# Mutations in a minibinder against a DMP19 family protein

The target was a DMP19 family protein from Bacteroidales.

Target sequence: MRLPCMESEVFDSIMCAVELHAEVINGGFNQYYYNSGGERAQKAEDTFVKLGADRIANVVKRANNQYAANRDELQSVWDGTKEGFAHGYKEKLFDAFDDEYYALMKNDRQLYRMIGRYIKQHPQEFLTGMTE

Starting binder sequence: MSFREEFQRAILRFVRSPDEDDDKPSTDPDGYSLQDFVDTFRRLIARHLPHLSRRSSPFSRRARALLQ

Predicted starting complex, target first:
């Protein structure tokens, strides 16, 4: 029996947001960009808009802009050492965005409740890959 | 079973469940409530994405705050 289609665009969008959330809650936006490379950050931002989290989406947008402005420097210092990883924290590149995110998104359950409500309001988006 | 397959199955089960009050326990003994969905998502992340739930980074802001 074939498994359900795993290439749903909306599922991938949700995973982008979940990945950003988990990284930021653990170590802030510096950790998120360090571990992810930032290539899916725009999709995460768009997904927070889709979920109705406009204030969070604004924080993510400003953090994404800060990363884009510093990307080359950060990627050059991120050499696997603790000192390279610490550079963004010592320069406080993302501290303000981290604080705003923590104030708006107090625990994992908040985001997952928003995802669940979105699913119930848009069930057809999640059933499209189940045409068989 | 892959990580993505488990998340998709949890979503599909929730999509097919009866709509219930978000702030109340399920009244259907076979129901899959919003609370159940949230708990499932959290468990799958902890099991399959341990790097996202670990404090393995030497400079994790949250880990440093909790130790002070």
């Amino acid at each position: 029996m074939r498994l359900p289609c795993m290439e749903s665009e909306v599922f991938d969008s949700i995973m982008c947001a979940v990945e950003l959330h988990a990284e930021v809650i653990n170590g802030g936006f510096n950790q998120y960009y360090y571990n992810s490379g930032g290539e899916r950050a725009q999709k995460a931002e768009d997904t927070f808009v889709k979920l109705g989290a406009d204030r969070i989406a604004n924080v993510v947008k400003r953090a994404n802009n800060q990363y884009a402005a510093n990307r080359d420097e950060l990627q050059s210092v991120w050499d696997g050492t603790k000192e390279g990883f610490a550079h963004g924290y010592k320069e406080k590149l993302f501290d303000a965005f981290d604080d705003e995110y923590y104030a708006l998104m107090k625990n994992d359950r908040q985001l997952y409740r928003m995802i669940g409500r979105y699913i119930k309001q848009h069930p057809q988006e999640f059933l499209t890959g189940m045409t068989e | 079973m892959s990580f993505r397959e488990e998340f998709q199955r949890a979503i599909l089960r929730f999509v097919r469940s009866p709509d219930e009050d978000d702030d109340k326990p399920s009244t259907d003994p076979d129901g899959y409530s919003l609370q159940d969905f949230v708990d499932t998502f959290r468990r799958l992340i902890a099991r399959h994405l341990p790097h996202l739930s670990r404090r393995s980074s030497p400079f994790s802001r949250r880990a440093r705050a909790l130790l002070q």

All structures and binding outcomes described here were computed, and none was measured experimentally.

## Helix 1 and the adjoining surfaces

Round 1 combined the binder mutations E5W, V15L and V38Q. E5 had rested against target M6, V15 against target I119, P123 and L127, and V38 against target R109, Y112 and R113. The set was predicted to impair binding, and the starting design remained the parent sequence. No reliable pose emerged, leaving the cause unclear.

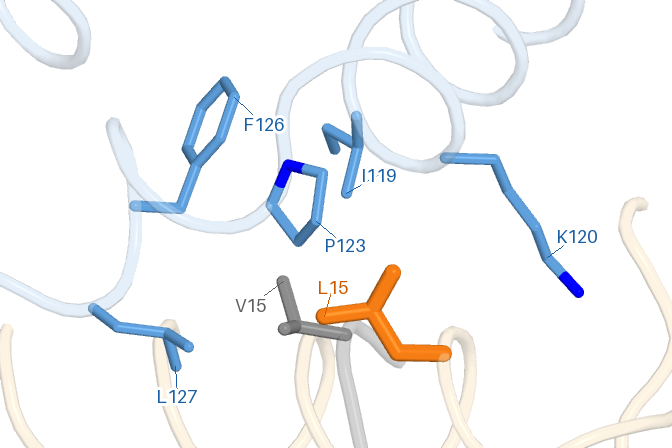
V15L near target I119, P123 and L127, with the old side chain gray, the new one orange and target residues blue. Dashes in these pictures mark polar contacts in a single prediction; a bond that most other predictions lack is treated as absent in the text.

Round 2 introduced R55L in helix 3, where the arginine had only grazed target N26. The variant ranked higher and became the parent sequence. In a shifted pose, L55 met target F85, while binder F41 and I45 gained target I115 and A22. The added nonpolar contact may explain the gain.

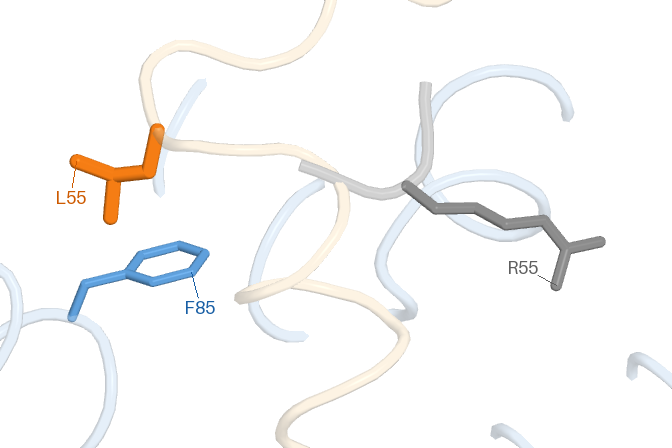
R55L beside target F85, with the old binder laid onto the new pose.

Round 3 combined F14E, D19Q and I45V. F14 had lain across target G116, I119 and K120, D19 had brushed K120, and I45 had touched target A22 and Y112. The variant ranked far lower, lacked a dependable pose and was dropped. Replacing an interface ring with a charge was plausibly costly, although F14E was not isolated.

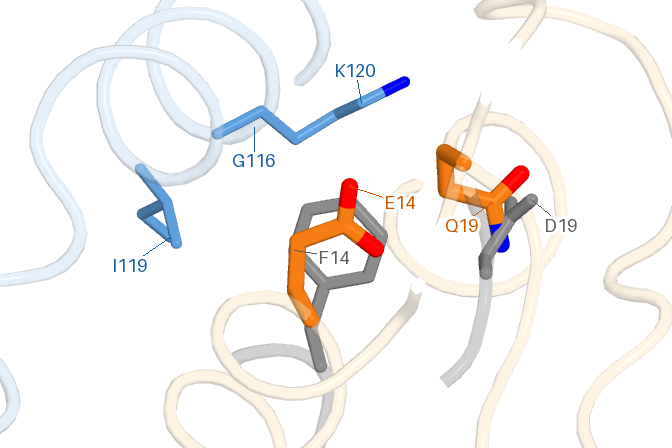
F14E and D19Q with target G116, I119 and K120.

Round 4 paired V15I with the reversion L55R. V15 had contacted target I119, P123, F126 and L127, and L55 target F85. The rank was about the same, so the parent sequence stayed. The pose moved, I15 kept all those partners except F126, and R55 again skimmed target N26. Either V15I offset the reversion or the benefit of L55 depended on its context.

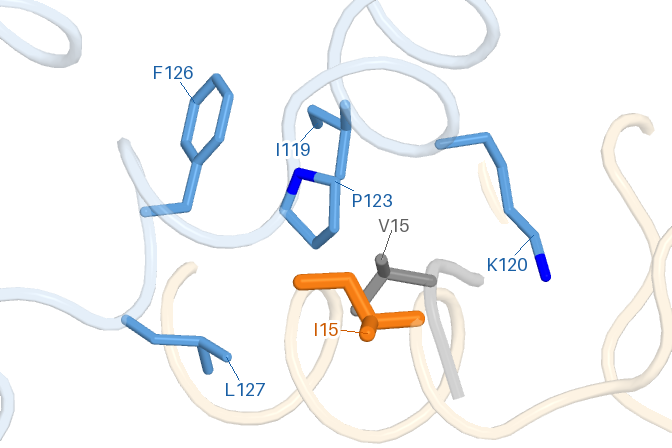
V15I near target I119, P123 and L127, with the old binder laid onto the new pose.

In round 5, F14W replaced the ring over target G116, I119 and K120, and L67D replaced a leucine touching target Y89 and K90. The pair was predicted to be harmless but was not kept. W14 preserved the packing and added a hydrogen bond to the G116 backbone, whereas D67 made no lasting contact. The site evidently had room for a larger ring.

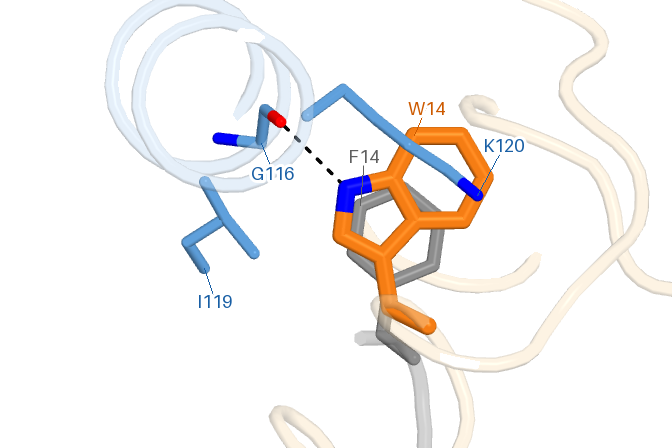
F14W with target G116, I119 and K120.

## Helix 2 and its surroundings

Round 6 combined F7L, R42L and R61N. F7 had touched target M15 and V18, R42 had lain against target R109 and Y112, and R61 had contacted target N26 and hydrogen-bonded to the I25 backbone. Together they were predicted to improve binding, and all entered the parent sequence. In a shifted pose, L7 met target F11, L42 kept the arginine's partners, and N61 only brushed target N26 and Q31. Removing a positive charge beside R109 probably relieved repulsion, but the individual contributions were not separated.

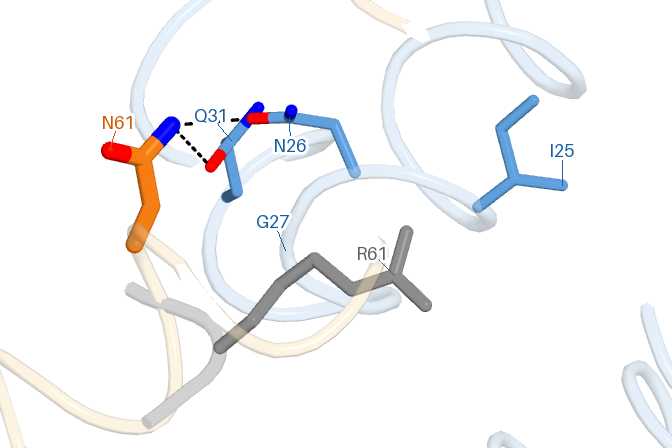
R61N with target I25, N26 and Q31.

Round 7 tested Q35E, V38Q and F41L. Q35 had been marginally near target R109 and R113, V38 had contacted both and Y112, and F41 had covered target Y112 and I115. This variant ranked far worse and was discarded. The pose changed, E35 merely grazed R109, Q38 lost R109 and L41 lost I115. A more polar, less bulky helix face may have fitted this patch poorly.

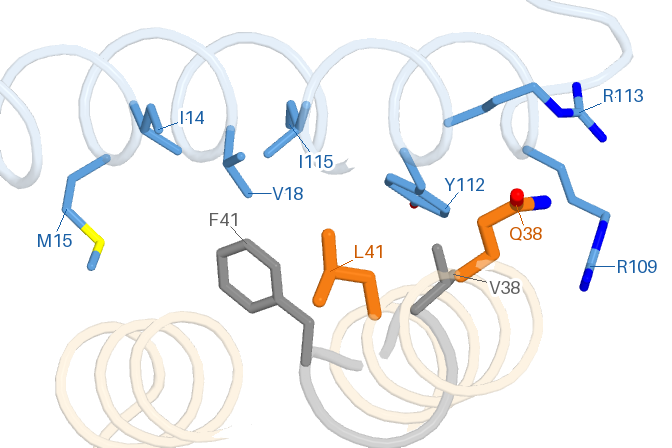
V38Q and F41L with target R109, Y112, R113 and I115.

Round 8 introduced H51Y at a position without a stable target contact. Predicted binding was essentially unchanged, as was the parent sequence. Y51 leaned on target E23 and hydrogen-bonded to it and to target N35. Such bonds may have done little more than replace those to water.

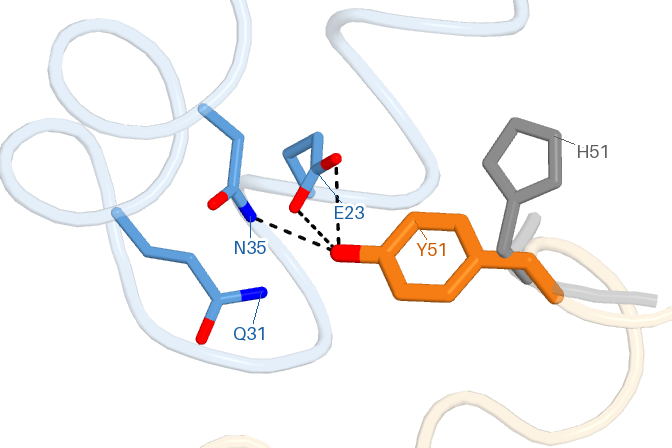
H51Y with target E23, Q31 and N35.

Round 9 combined F14Y, D19N and L52R. F14 had touched target G116 and K120, D19 had formed a salt bridge with K120, and L52 had rested on target A22. The set was predicted to be harmful and was rejected. In a shifted pose, Y14 retained the ring's contacts and added target I119, N19 lost the bridge, and R52 formed one with target E23. That new bridge perhaps failed to repay the losses at K120 and A22.

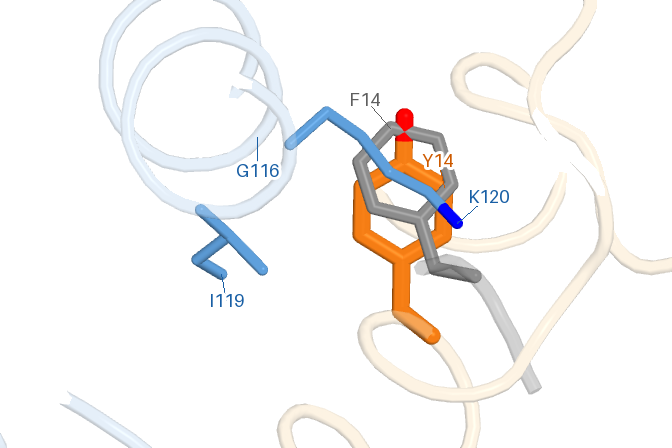
F14Y with target G116, I119 and K120.

Round 10 made the mutations V38I, L55F and L66M. V38 had contacted target R109, Y112 and R113, L55 had skimmed target I25, and L66 had touched target Y89. The variant ranked level with the parent sequence and did not replace it. I38 kept the valine's partners, while F55 and M66 had no steady ones. Either branched nonpolar residue seemed to suit position 38.

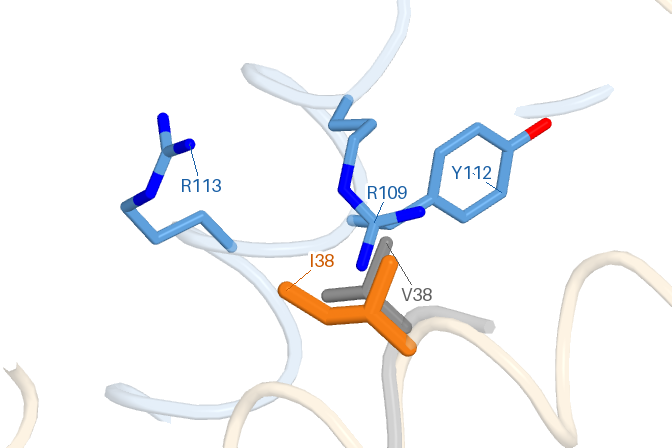
V38I with target R109, Y112 and R113.

## The loops and helices 3 and 4

Round 11 placed A63R in helix 4, where alanine had made no consistent contact. The mutation was predicted to be neutral and was not retained. R63 reached target Y89 and formed salt bridges with target D95 and D98. The cost of ordering and desolvating a flexible arginine may have cancelled their value.

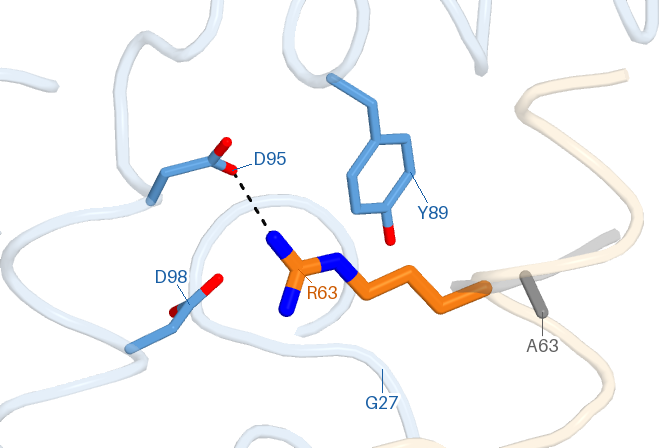
A63R with target Y89, D95 and D98.

Round 12 paired D22K and F59Y. D22 had formed a salt bridge with target R117, while F59 had no regular partner. The ranking hardly moved, and the parent sequence stood. K22 lost the bridge and Y59 only grazed target N26, suggesting that the R117 pairing was dispensable.

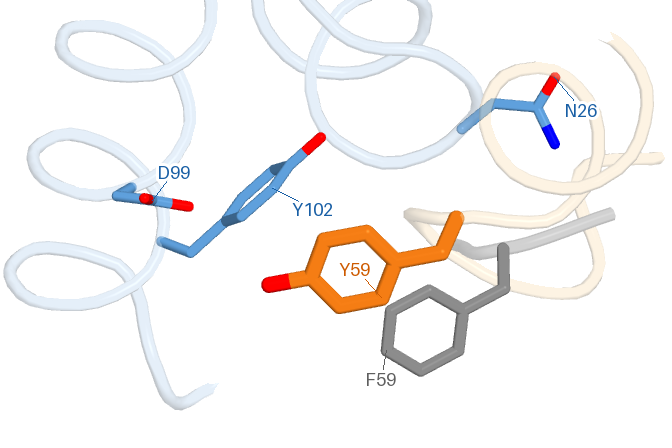
F59Y with target N26, D99 and Y102.

Round 13 combined P18I and L34H. P18 had lightly touched target K120, and L34 had lain against target R113, G116 and R117. The pair was predicted to impair binding severely and was dropped. No trustworthy pose was obtained. Histidine may have fitted poorly against G116, or losing proline may have loosened the loop.

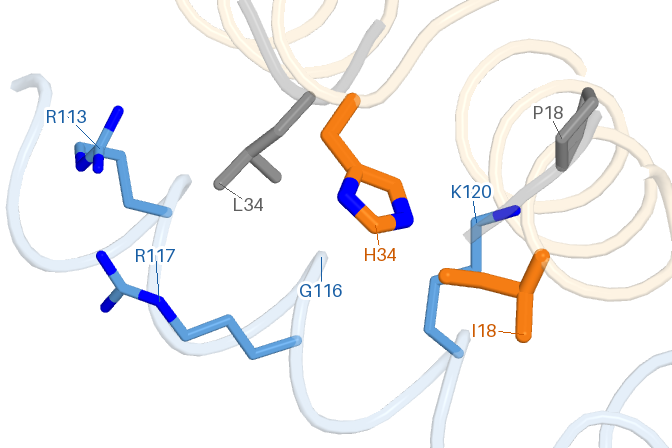
L34H and P18I near target R113, G116, R117 and K120, with the variant laid onto the earlier design's pose.

Round 14 introduced L49F and S56L. L49 had only brushed target M15, and S56 had lacked a steady partner. The variant ranked better and became the parent sequence. As the pose shifted, F49 settled against M15 and L56 against target A22 and I25. Binder Q8 also gained target F11, M130 and a hydrogen bond to the F126 backbone. The larger side chains probably covered nonpolar surface that had been underused.

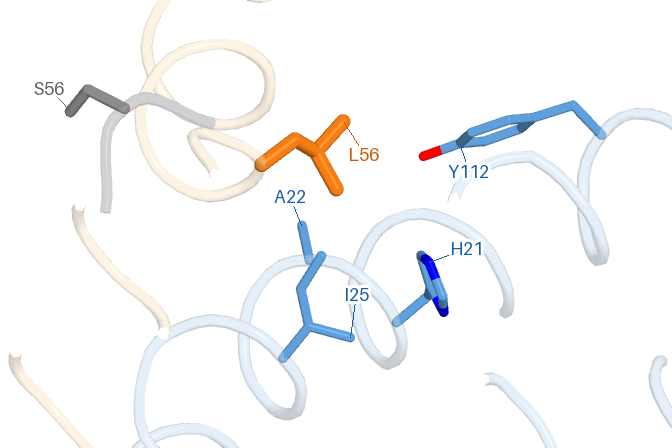
S56L with target A22 and I25, with the old binder laid onto the new pose.

## Positions around the interface

Round 15 combined L7F, D22A and L42Y. L7 had touched target F11, D22 had paired with target R117, and L42 had contacted target Y112. The variant ranked lower and was set aside. F7 added target I119, Y42 added target R109, A22 lost the bridge, and binder F41 lost target V18. Since losing that bridge had been tolerated in round 12, the bulkier rings were the likelier cause.

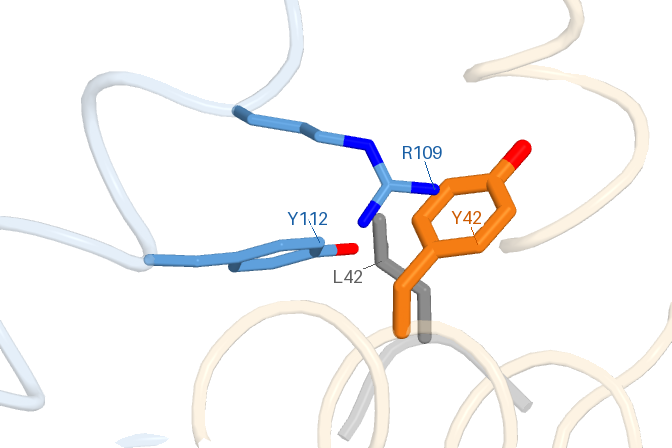
L42Y with target R109 and Y112.

Round 16 retested H51Y and A63R together. H51 had been glancing against target E23, and A63 had no stable partner. The pair was predicted to be harmless, with no gain, and was not adopted. Y51 again hydrogen-bonded to target E23 and N35. R63 bridged to target D95 and D98 and made a backbone hydrogen bond with target N26. As before, the added polar contacts apparently offered little net benefit.

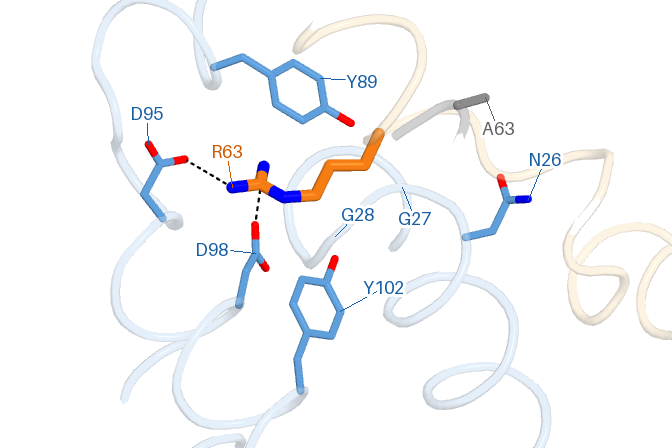
A63R with target N26, D95 and D98, with the old binder laid onto the new pose.

Round 17 tested Q8R alone. Q8 had touched target F11 and M130 and hydrogen-bonded to the F126 backbone. The mutation was predicted to be very harmful, and glutamine was kept. R8 retained only F11, and in the altered pose binder R4 lost F11 while binder I11 and L12 lost target L127. The longer, charged side chain probably could not fit where glutamine had.

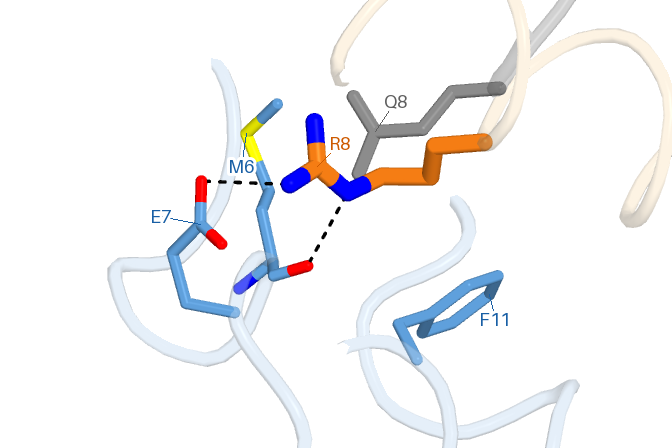
Q8R with target M6, E7 and F11, with the old binder laid onto the new pose.

Round 18 paired A63R with L66F, at positions that had both lacked steady contacts. The variant ranked about equal to the parent sequence, which was retained. R63 again paired with target D95 and D98, and F66 reached target F85 and A86. This edge of the interface seemed to contribute little.

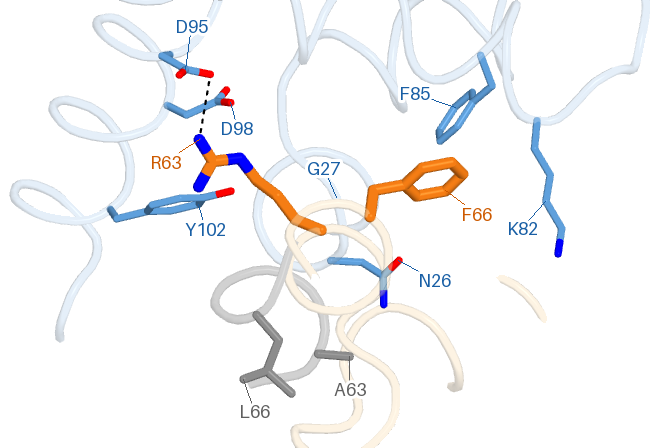
A63R and L66F near target F85, D95 and D98, with the old binder laid onto the new pose.

## What the predictions favored

The best design came from round 14 and carried F7L, R42L, L49F, R55L, S56L and R61N. It ranked far higher than the start, and its predicted interface was confident.

Final binder sequence: MSFREELQRAILRFVRSPDEDDDKPSTDPDGYSLQDFVDTFLRLIARHFPHLSRLLSPFSNRARALLQ

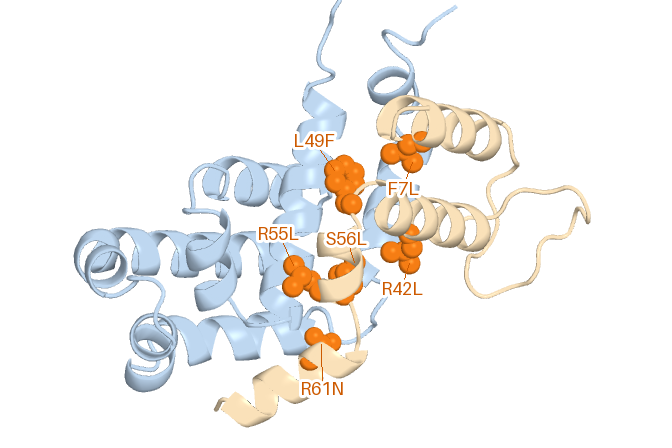
The final complex, with the target pale blue, the binder pale orange and side chains that differ from the start as orange spheres.

The predictions favored a broad nonpolar face. Binder L7, I11, L12 and V15 covered target F11 and the stretch from I119 to L127, and position 14 accommodated an aromatic ring over target G116 and K120. Binder L34, F37, V38, F41 and L42 lined the target helix from R109 to I119, with an uncharged residue apparently preferable at position 42. Binder F49, L55 and L56 extended coverage to target M15, A22 and I25.

Among polar residues, the clearest preference was for binder Q8 at the target F126 backbone, with weaker evidence for D19 opposite target K120. Extra polar contacts from positions 51 and 63 brought no predicted gain. The predictions argued against arginine at position 8 and, less certainly because the mutations came in groups, against a charge at 14, polar residues at 34 or 38, a smaller side chain at 41, and rings at both 7 and 42.